The target was a bacterial PIN domain-containing protein.

Target sequence: MTFTVVYDANVLFPSVLRDVLIRVARMGLNRARWSELILDEVFDSISKKQPGLDANKLARTRKLMCQAVPDCLVETQAIQTLVPALTLPDPDDRHVLAAAILAGAQVIVTTNLKDFPPDELTKFRIEAKHPDAFLQDIYHLDGALMHQAVSEAAAAYKNPPMTVGELVEHLDSKGLPISASLLRR

Starting antibody Fv, numbered sequentially along each chain: VH: QVQLVQSGPEVKKPGASVKVSCKASGYFFLRYNISWVRQAPGQGLEWLGWIHVSKGETNYAQKFQGRVTMTTDTSTSTASMELRSLRSDDTAVYYCARSPILGKFLEGNSFDGRLDPWGQGTLVTVSS VL: DIQMTQSPVSLSASVGDRVTITCRASQSIGYDLNWYQQKPGRAPKLLIYYALTRQTGGPSRFSGRGSETEFSLTISSLQPEDFATYYCQQDYNKRLTFGQGTKLEIK

Modelled complex:
Amino acid sequence: MTFTVVYDANVLFPSVLRDVLIRVARMGLNRARWSELILDEVFDSISKKQPGLDANKLARTRKLMCQAVPDCLVETQAIQTLVPALTLPDPDDRHVLAAAILAGAQVIVTTNLKDFPPDELTKFRIEAKHPDAFLQDIYHLDGALMHQAVSEAAAAYKNPPMTVGELVEHLDSKGLPISASLLRR
Amino acid sequence: QVQLVQSGPEVKKPGASVKVSCKASGYFFLRYNISWVRQAPGQGLEWLGWIHVSKGETNYAQKFQGRVTMTTDTSTSTASMELRSLRSDDTAVYYCARSPILGKFLEGNSFDGRLDPWGQGTLVTVSS
Amino acid sequence: DIQMTQSPVSLSASVGDRVTITCRASQSIGYDLNWYQQKPGRAPKLLIYYALTRQTGGPSRFSGRGSETEFSLTISSLQPEDFATYYCQQDYNKRLTFGQGTKLEIK
Repeated sequence: MTFTVVYDANVLFPSVLRDVLIRVARMGLNRARWSELILDEVFDSISKKQPGLDANKLARTRKLMCQAVPDCLVETQAIQTLVPALTLPDPDDRHVLAAAILAGAQVIVTTNLKDFPPDELTKFRIEAKHPDAFLQDIYHLDGALMHQAVSEAAAAYKNPPMTVGELVEHLDSKGLPISASLLRR
Repeated sequence: QVQLVQSGPEVKKPGASVKVSCKASGYFFLRYNISWVRQAPGQGLEWLGWIHVSKGETNYAQKFQGRVTMTTDTSTSTASMELRSLRSDDTAVYYCARSPILGKFLEGNSFDGRLDPWGQGTLVTVSS
Repeated sequence: DIQMTQSPVSLSASVGDRVTITCRASQSIGYDLNWYQQKPGRAPKLLIYYALTRQTGGPSRFSGRGSETEFSLTISSLQPEDFATYYCQQDYNKRLTFGQGTKLEIK
């Protein structure tokens, strides 16, 4: 049984974490879902952080994400219809919860746990999980495929090249210490 | 296609009020800010303020504080700007324009006031 | 408020010329600067945002440079359709301000 997960913009924004999360989904360890609204938030934010980045490169990356995970997109008009009925501490996060409800997701993967309080999510049988906690679950499910996902992510880097060890240490430095510890084994 | 379509031209007398509307389509209205900008004949661009659509928070230029009110109606995807106590020097084309709301996860300044797209503009004429 | 000063106020150039318009901020604003093109009777159109990033679908002959207080917009090979007024605009402090504009006329 493959459980359904929505990736929030904040876990798709960092390129290394994004690549690992997508590869984990491609290997069938979870069914990953997101929306055009989540992608808008990701790519508008990347444009703001990286001055002079080519818009064509961003559009290509966006297209490749959706090609890598077929059926990833939750329909935008359905999300828009549902959002006004939802309550969260930050009304700007309601579209993520709406996507999760519509996708029948069990988990929202997000670094922003405070804006997804259990009181609001448990009525939909949805849990918000930090990416470190999520990747621990994936490791428990199939550690060999998780190692393969990380190895393939590292191998894709060319300028500069990245070893598996360097990718693992990058995850540690970016708030995923337990996942990094598991991957060192 | 992303569009902002504004209400038609207005002719007003000094002391009156005007309300200009801006209907959004082709994107998720609640995930953006709306700014209002005006341009007097032969002059440059002057920002009046913006409204955060989902939160209802506003930020008005000091010059217009107390004279301007910006609102939204999310059920019709419409933003409105009301300018009160009109004077002849309020004669201008008034534009609405959209700004993205960036992710909270960005370090440093996460505000984004880029304006794209713009509405077609609404001419407001104030004359005796 | 942050004042934005453009120069020149107007200029004329020939098709094929390389043209540069400058914009100075009254305080450091990092990269929080946008450029717009406005043709007569039309709404402004976003060309460049975050100082350096060309808007999607915009012509590659437009480029932005600069940071902090000094910025420029360059058109590498002027075309007849580039006749317009160009505005810079800062978005640093949530209170937007525009430069006074630069009118570009094609000879």

All structures were generated by a model, and the effects on binding were predicted from them, not measured.

The first step changed heavy-chain aspartate 112 to asparagine in CDR-H3, where the aspartate had only grazed target Lys48. The variant was predicted to bind much more tightly and became the template, the design on which further mutations were made. Asn112 lay lightly against target Asp44, which gained a salt bridge with heavy-chain Arg114 and both a hydrogen bond and packing with light-chain Tyr50. Removing a negative charge near Asp44 probably let these partners settle around it, outweighing lost contacts with target Ser45, Ser47 and the Lys48 backbone.

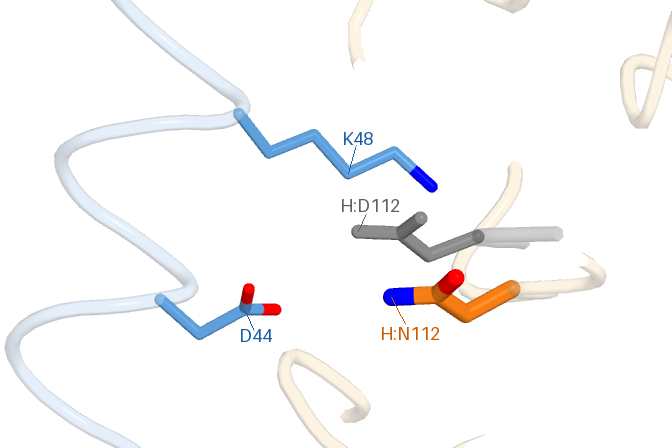
Heavy-chain aspartate 112 (gray) to asparagine (orange), with target Asp44 and Lys48 in blue. Each close-up shows one of several predicted models, with close polar atoms joined by dashes; the discussion ignores those that don't recur across predictions.

Next came heavy-chain leucine 30 to isoleucine in CDR-H1. The leucine had skimmed target Val83, Pro84, Asp92 and Arg94. This mutation was predicted to be severely damaging and was set aside. Ile30 rested on Val83, but light-chain Tyr50 lost its hold on target Asp44. The local contacts did not explain so large a penalty.

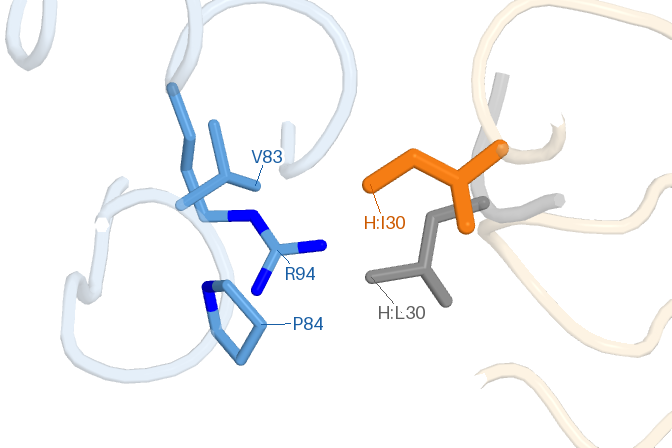
Heavy-chain leucine 30 to isoleucine, beside target Val83, Pro84 and Arg94.

Light-chain tyrosine 50 to phenylalanine altered a CDR-L2 residue that hydrogen-bonded to target Asp44 and lay against Asp44, Ser47 and Lys48. The variant was predicted to bind more weakly, so the tyrosine stayed. Phe50 kept only the Lys48 contact, suggesting that the hydroxyl both bonded to the carboxylate and positioned the ring. A new salt bridge from heavy-chain Lys55 to target Asp92 did not compensate.

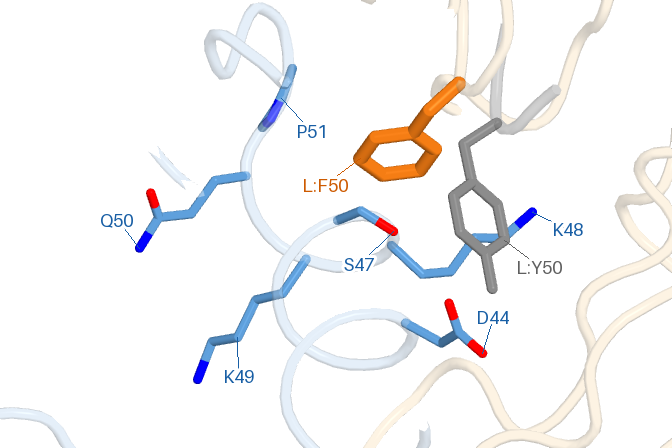
Light-chain tyrosine 50 to phenylalanine, with target Asp44, Ser47, Lys48 and Pro51.

In CDR-H2, heavy-chain serine 54 to tyrosine replaced a residue at the fringe of target Pro91, Asp92 and Arg94. Binding was predicted to be far weaker, and the template was unchanged. The model could not place the variant reliably, so no new contacts could be read. There may have been too little room for an aromatic ring.

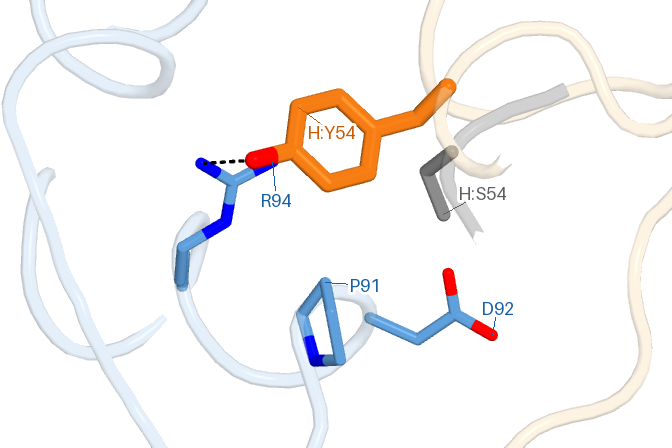
Heavy-chain serine 54 to tyrosine, near target Pro91, Asp92 and Arg94.

The following step took light-chain tyrosine 31 to asparagine in CDR-L1, where the ring had leaned on target Pro51. It was predicted to be damaging and was dropped. Asn31 hydrogen-bonded to the backbone of target Lys48 but gave up the proline. Aromatic faces pair well with proline rings, and that packing was apparently worth more than the polar bond.

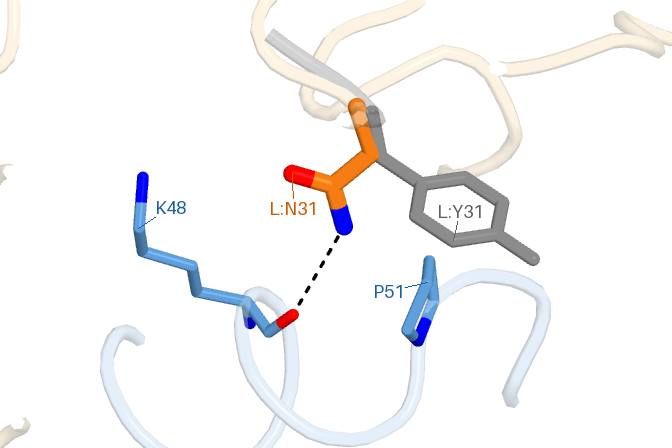
Light-chain tyrosine 31 to asparagine, with target Lys48 and Pro51.

Three heavy-chain mutations were then combined: leucine 30 to tyrosine, glycine 103 to alanine and serine 110 to tyrosine. Leu30 had bordered the target patch around Val83, while in CDR-H3 Gly103 and Ser110 had just reached target Glu41 and Lys48, respectively. The set was predicted to be highly damaging, and none of it was kept. Tyr30 met target Pro84, Ala103 brushed Ser45 and Tyr110 brushed Lys48. The antibody also shifted, and light-chain Tyr50 lost its packing against target Asp44. Added bulk may have caused the shift, but no single mutation could be blamed.

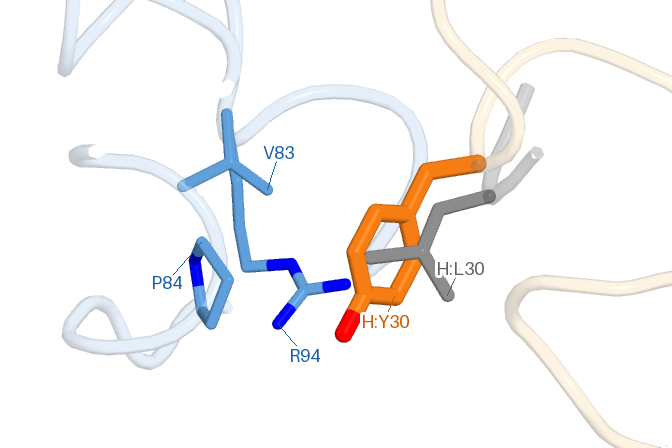
Heavy-chain leucine 30 to tyrosine, with target Val83, Pro84 and Arg94.

Heavy-chain glycine 103 to asparagine was tried alone, again replacing a marginal contact with target Glu41. This was predicted to be advantageous and entered the template. Asn103 hydrogen-bonded to target Asp44 and Ser45 and lay against Lys48. A short amide, able to donate and accept hydrogen bonds, seemed well matched to this polar stretch of helix.

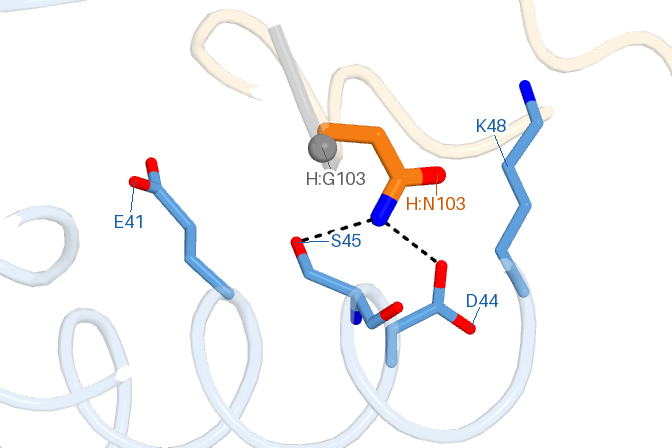
Heavy-chain glycine 103 to asparagine, among target Glu41, Asp44, Ser45 and Lys48.

Another heavy-chain step joined arginine 31 to leucine, leucine 106 to arginine and arginine 114 to tyrosine. Arg31 had formed a salt bridge with target Glu41, bonded to the Asp92 backbone and touched His95. Leu106 had covered target Phe13, Ser45 and Lys48, and Arg114 had paired with Asp44. The variant was predicted to bind far more weakly and was discarded. No dependable pose emerged. Losing the salt bridges and putting a charge beside Phe13 were both plausible causes, but were not tested separately.

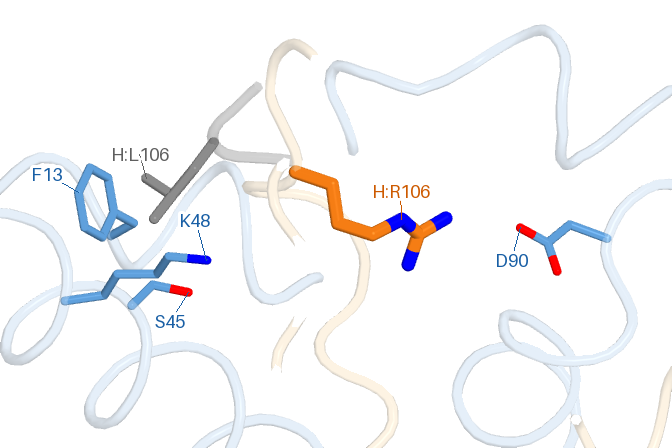
Heavy-chain leucine 106 to arginine, laid onto the template's pose, with target Phe13, Ser45, Lys48 and Asp90.

Heavy-chain phenylalanine 105 to serine changed a CDR-H3 residue that sat against target Ala9, Asn10, Phe13 and Ser45. Weaker binding was predicted, and the phenylalanine was retained. Ser105 made no lasting contact, and heavy-chain Asn103 lost its hydrogen bonds to target Asp44 and Ser45. The ring probably filled this partly nonpolar patch and steadied the surrounding loop.

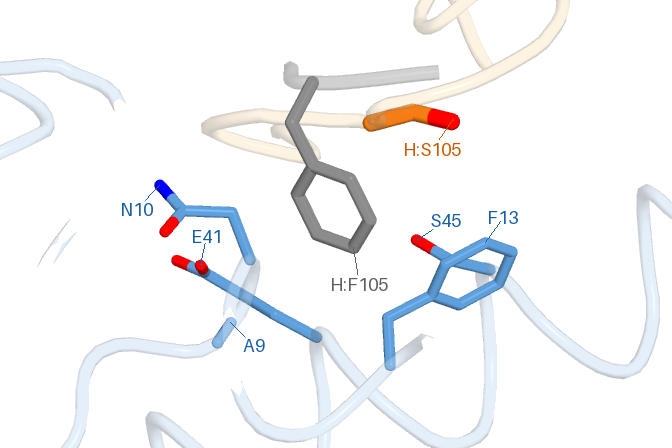
Heavy-chain phenylalanine 105 to serine, with target Ala9, Asn10, Phe13, Glu41 and Ser45.

At the adjacent position, heavy-chain leucine 106 to valine shortened the side chain touching target Phe13, Ser45 and Lys48. The mutation was predicted to be damaging and was not adopted. Valine scarcely reached those residues, and heavy-chain Asn103 and Phe111 lost their hydrogen bonds to the target. Leucine's length evidently mattered, since hydrophobicity alone did not preserve the contacts.

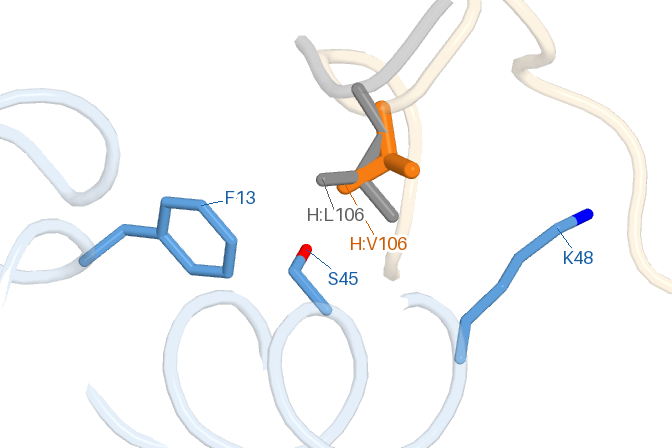
Heavy-chain leucine 106 to valine, beside target Phe13, Ser45 and Lys48.

Back in CDR-H1, heavy-chain phenylalanine 28 to leucine replaced a ring spanning target Leu37, Gln80 and Val83. This variant was predicted to bind more weakly, leaving the template as it was. Leu28 held only Gln80, although heavy-chain Leu30 picked up target Pro84. The smaller side chain seemed unable to bridge the whole patch.

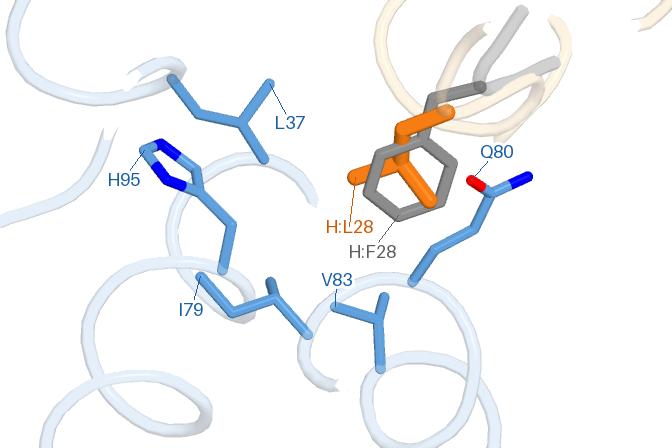
Heavy-chain phenylalanine 28 to leucine, with target Leu37, Gln80 and Val83.

The next step combined heavy-chain leucine 30 to isoleucine, asparagine 33 to tyrosine and glutamate 107 to lysine. Leu30 had its faint contacts around target Val83, while neither Asn33 in CDR-H1 nor Glu107 in CDR-H3 touched the target consistently. Together the mutations were predicted to be advantageous, and all three were carried forward. Ile30 remained peripheral and the other two found no stable partner, but heavy-chain Leu102 gained a backbone hydrogen bond to target Ser45. The charge reversal may have suited the acidic site, though the contacts did little to explain the gain. No mutation could be credited individually, and Ile30 alone had been strongly disfavored on an earlier template.

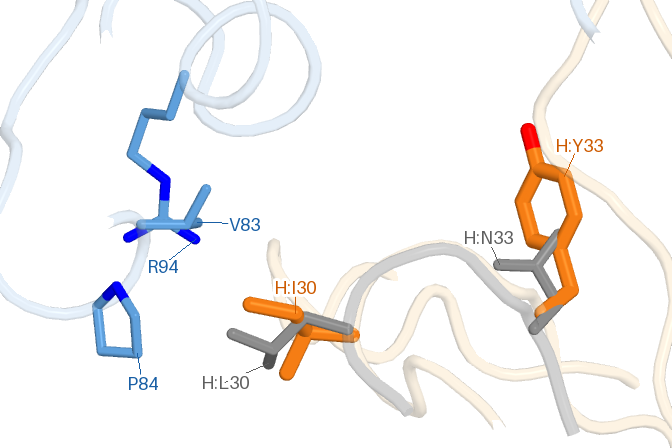
Heavy-chain leucine 30 to isoleucine and asparagine 33 to tyrosine, with target Val83, Pro84 and Arg94.

Heavy-chain asparagine 103 to histidine exchanged the amide that bonded to target Asp44 and Ser45 and touched Lys48. It was predicted to be damaging, so asparagine remained. His103 instead lay against target Glu41 and hydrogen-bonded to Asp93, while heavy-chain Leu102 lost its contacts with target Asp40 and Ser45. The larger ring appeared to trade a well-fitted network for less useful partners.

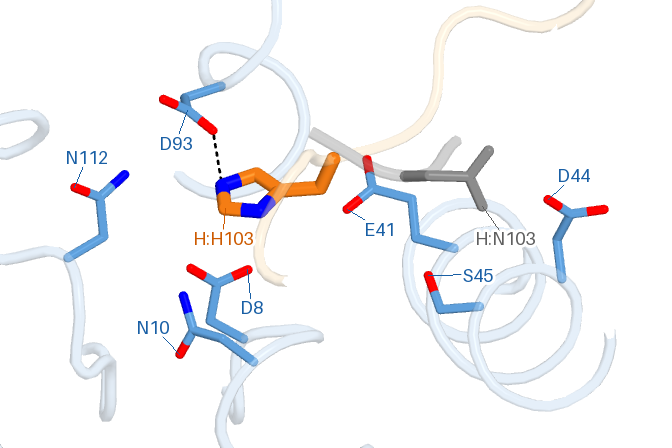
Heavy-chain asparagine 103 to histidine, with target Glu41, Asp44, Ser45 and Asp93.

One step spanned all three heavy-chain CDRs: phenylalanine 28 to histidine, histidine 52 to arginine and leucine 102 to asparagine. Phe28 had covered target Leu37, Gln80 and Val83, and His52 had hydrogen-bonded to target Asp92. Leu102 had lain along target Asp40, Glu41 and Asp44, with a backbone bond to Ser45. Much weaker binding was predicted, and the set was rejected. The pose was too uncertain to interpret. Making two packing residues polar may have contributed, but that could not be separated from the change at position 52.

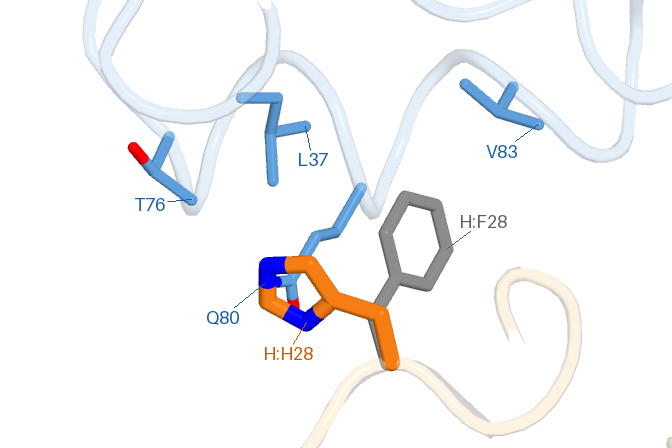
Heavy-chain phenylalanine 28 to histidine, laid onto the template's pose, with target Leu37, Thr76, Gln80 and Val83.

Heavy-chain asparagine 109 to tryptophan changed a CDR-H3 residue that had a backbone hydrogen bond to target Lys48. The mutation was predicted to be very damaging and was left out. Trp109 packed against Lys48 in place of that bond, while heavy-chain Asn103 lost target Lys48, Leu102 lost Ser45 and Ser54 lost Pro91. The indole probably crowded the loop, at a cost that new light-chain contacts did not repay.

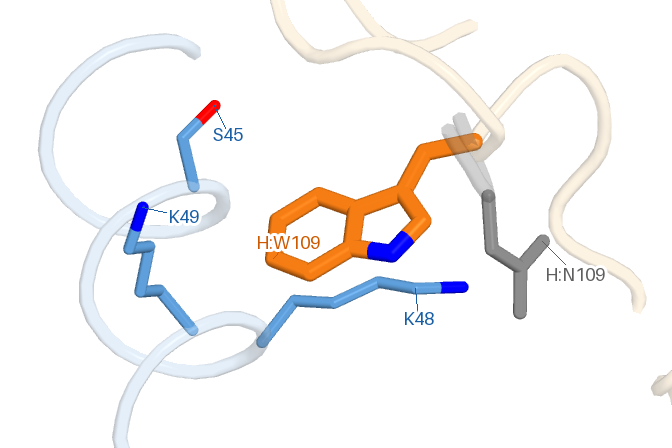
Heavy-chain asparagine 109 to tryptophan, near target Ser45, Lys48 and Lys49.

The best design carried five heavy-chain mutations: leucine 30 to isoleucine, asparagine 33 to tyrosine, glycine 103 to asparagine, glutamate 107 to lysine and aspartate 112 to asparagine. Its interface was modelled with confidence, and it was predicted to bind far more tightly than the starting antibody.

Final sequence: VH: QVQLVQSGPEVKKPGASVKVSCKASGYFFIRYYISWVRQAPGQGLEWLGWIHVSKGETNYAQKFQGRVTMTTDTSTSTASMELRSLRSDDTAVYYCARSPILNKFLKGNSFNGRLDPWGQGTLVTVSS VL: DIQMTQSPVSLSASVGDRVTITCRASQSIGYDLNWYQQKPGRAPKLLIYYALTRQTGGPSRFSGRGSETEFSLTISSLQPEDFATYYCQQDYNKRLTFGQGTKLEIK

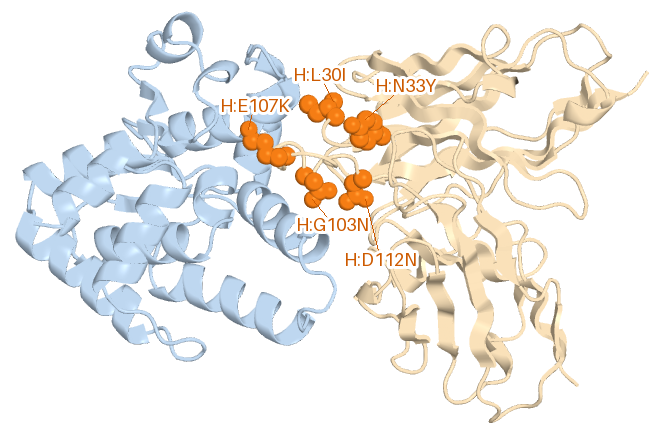
The final complex, with the target pale blue, the antibody pale orange and the mutated side chains as orange spheres.

Overall, the predictions favored neutral polar and basic side chains facing the target's acidic residues. Target Asp44 was best met by heavy-chain Asn103, Asn112 and Arg114, together with the hydroxyl of light-chain Tyr50. Heavy-chain Arg31 paired with target Glu41, Lys55 with Asp90, and Lys104 with Asp90 and Asp93, although none of these three was tested alone. For packing, the predictions favored aromatic rings at heavy-chain 28 and 105 and light-chain 31, and the full reach of leucine at heavy-chain 106. They argued against shrinking those residues, against aspartate at heavy-chain 112, and against bulky rings at heavy-chain 54, 103 and 109.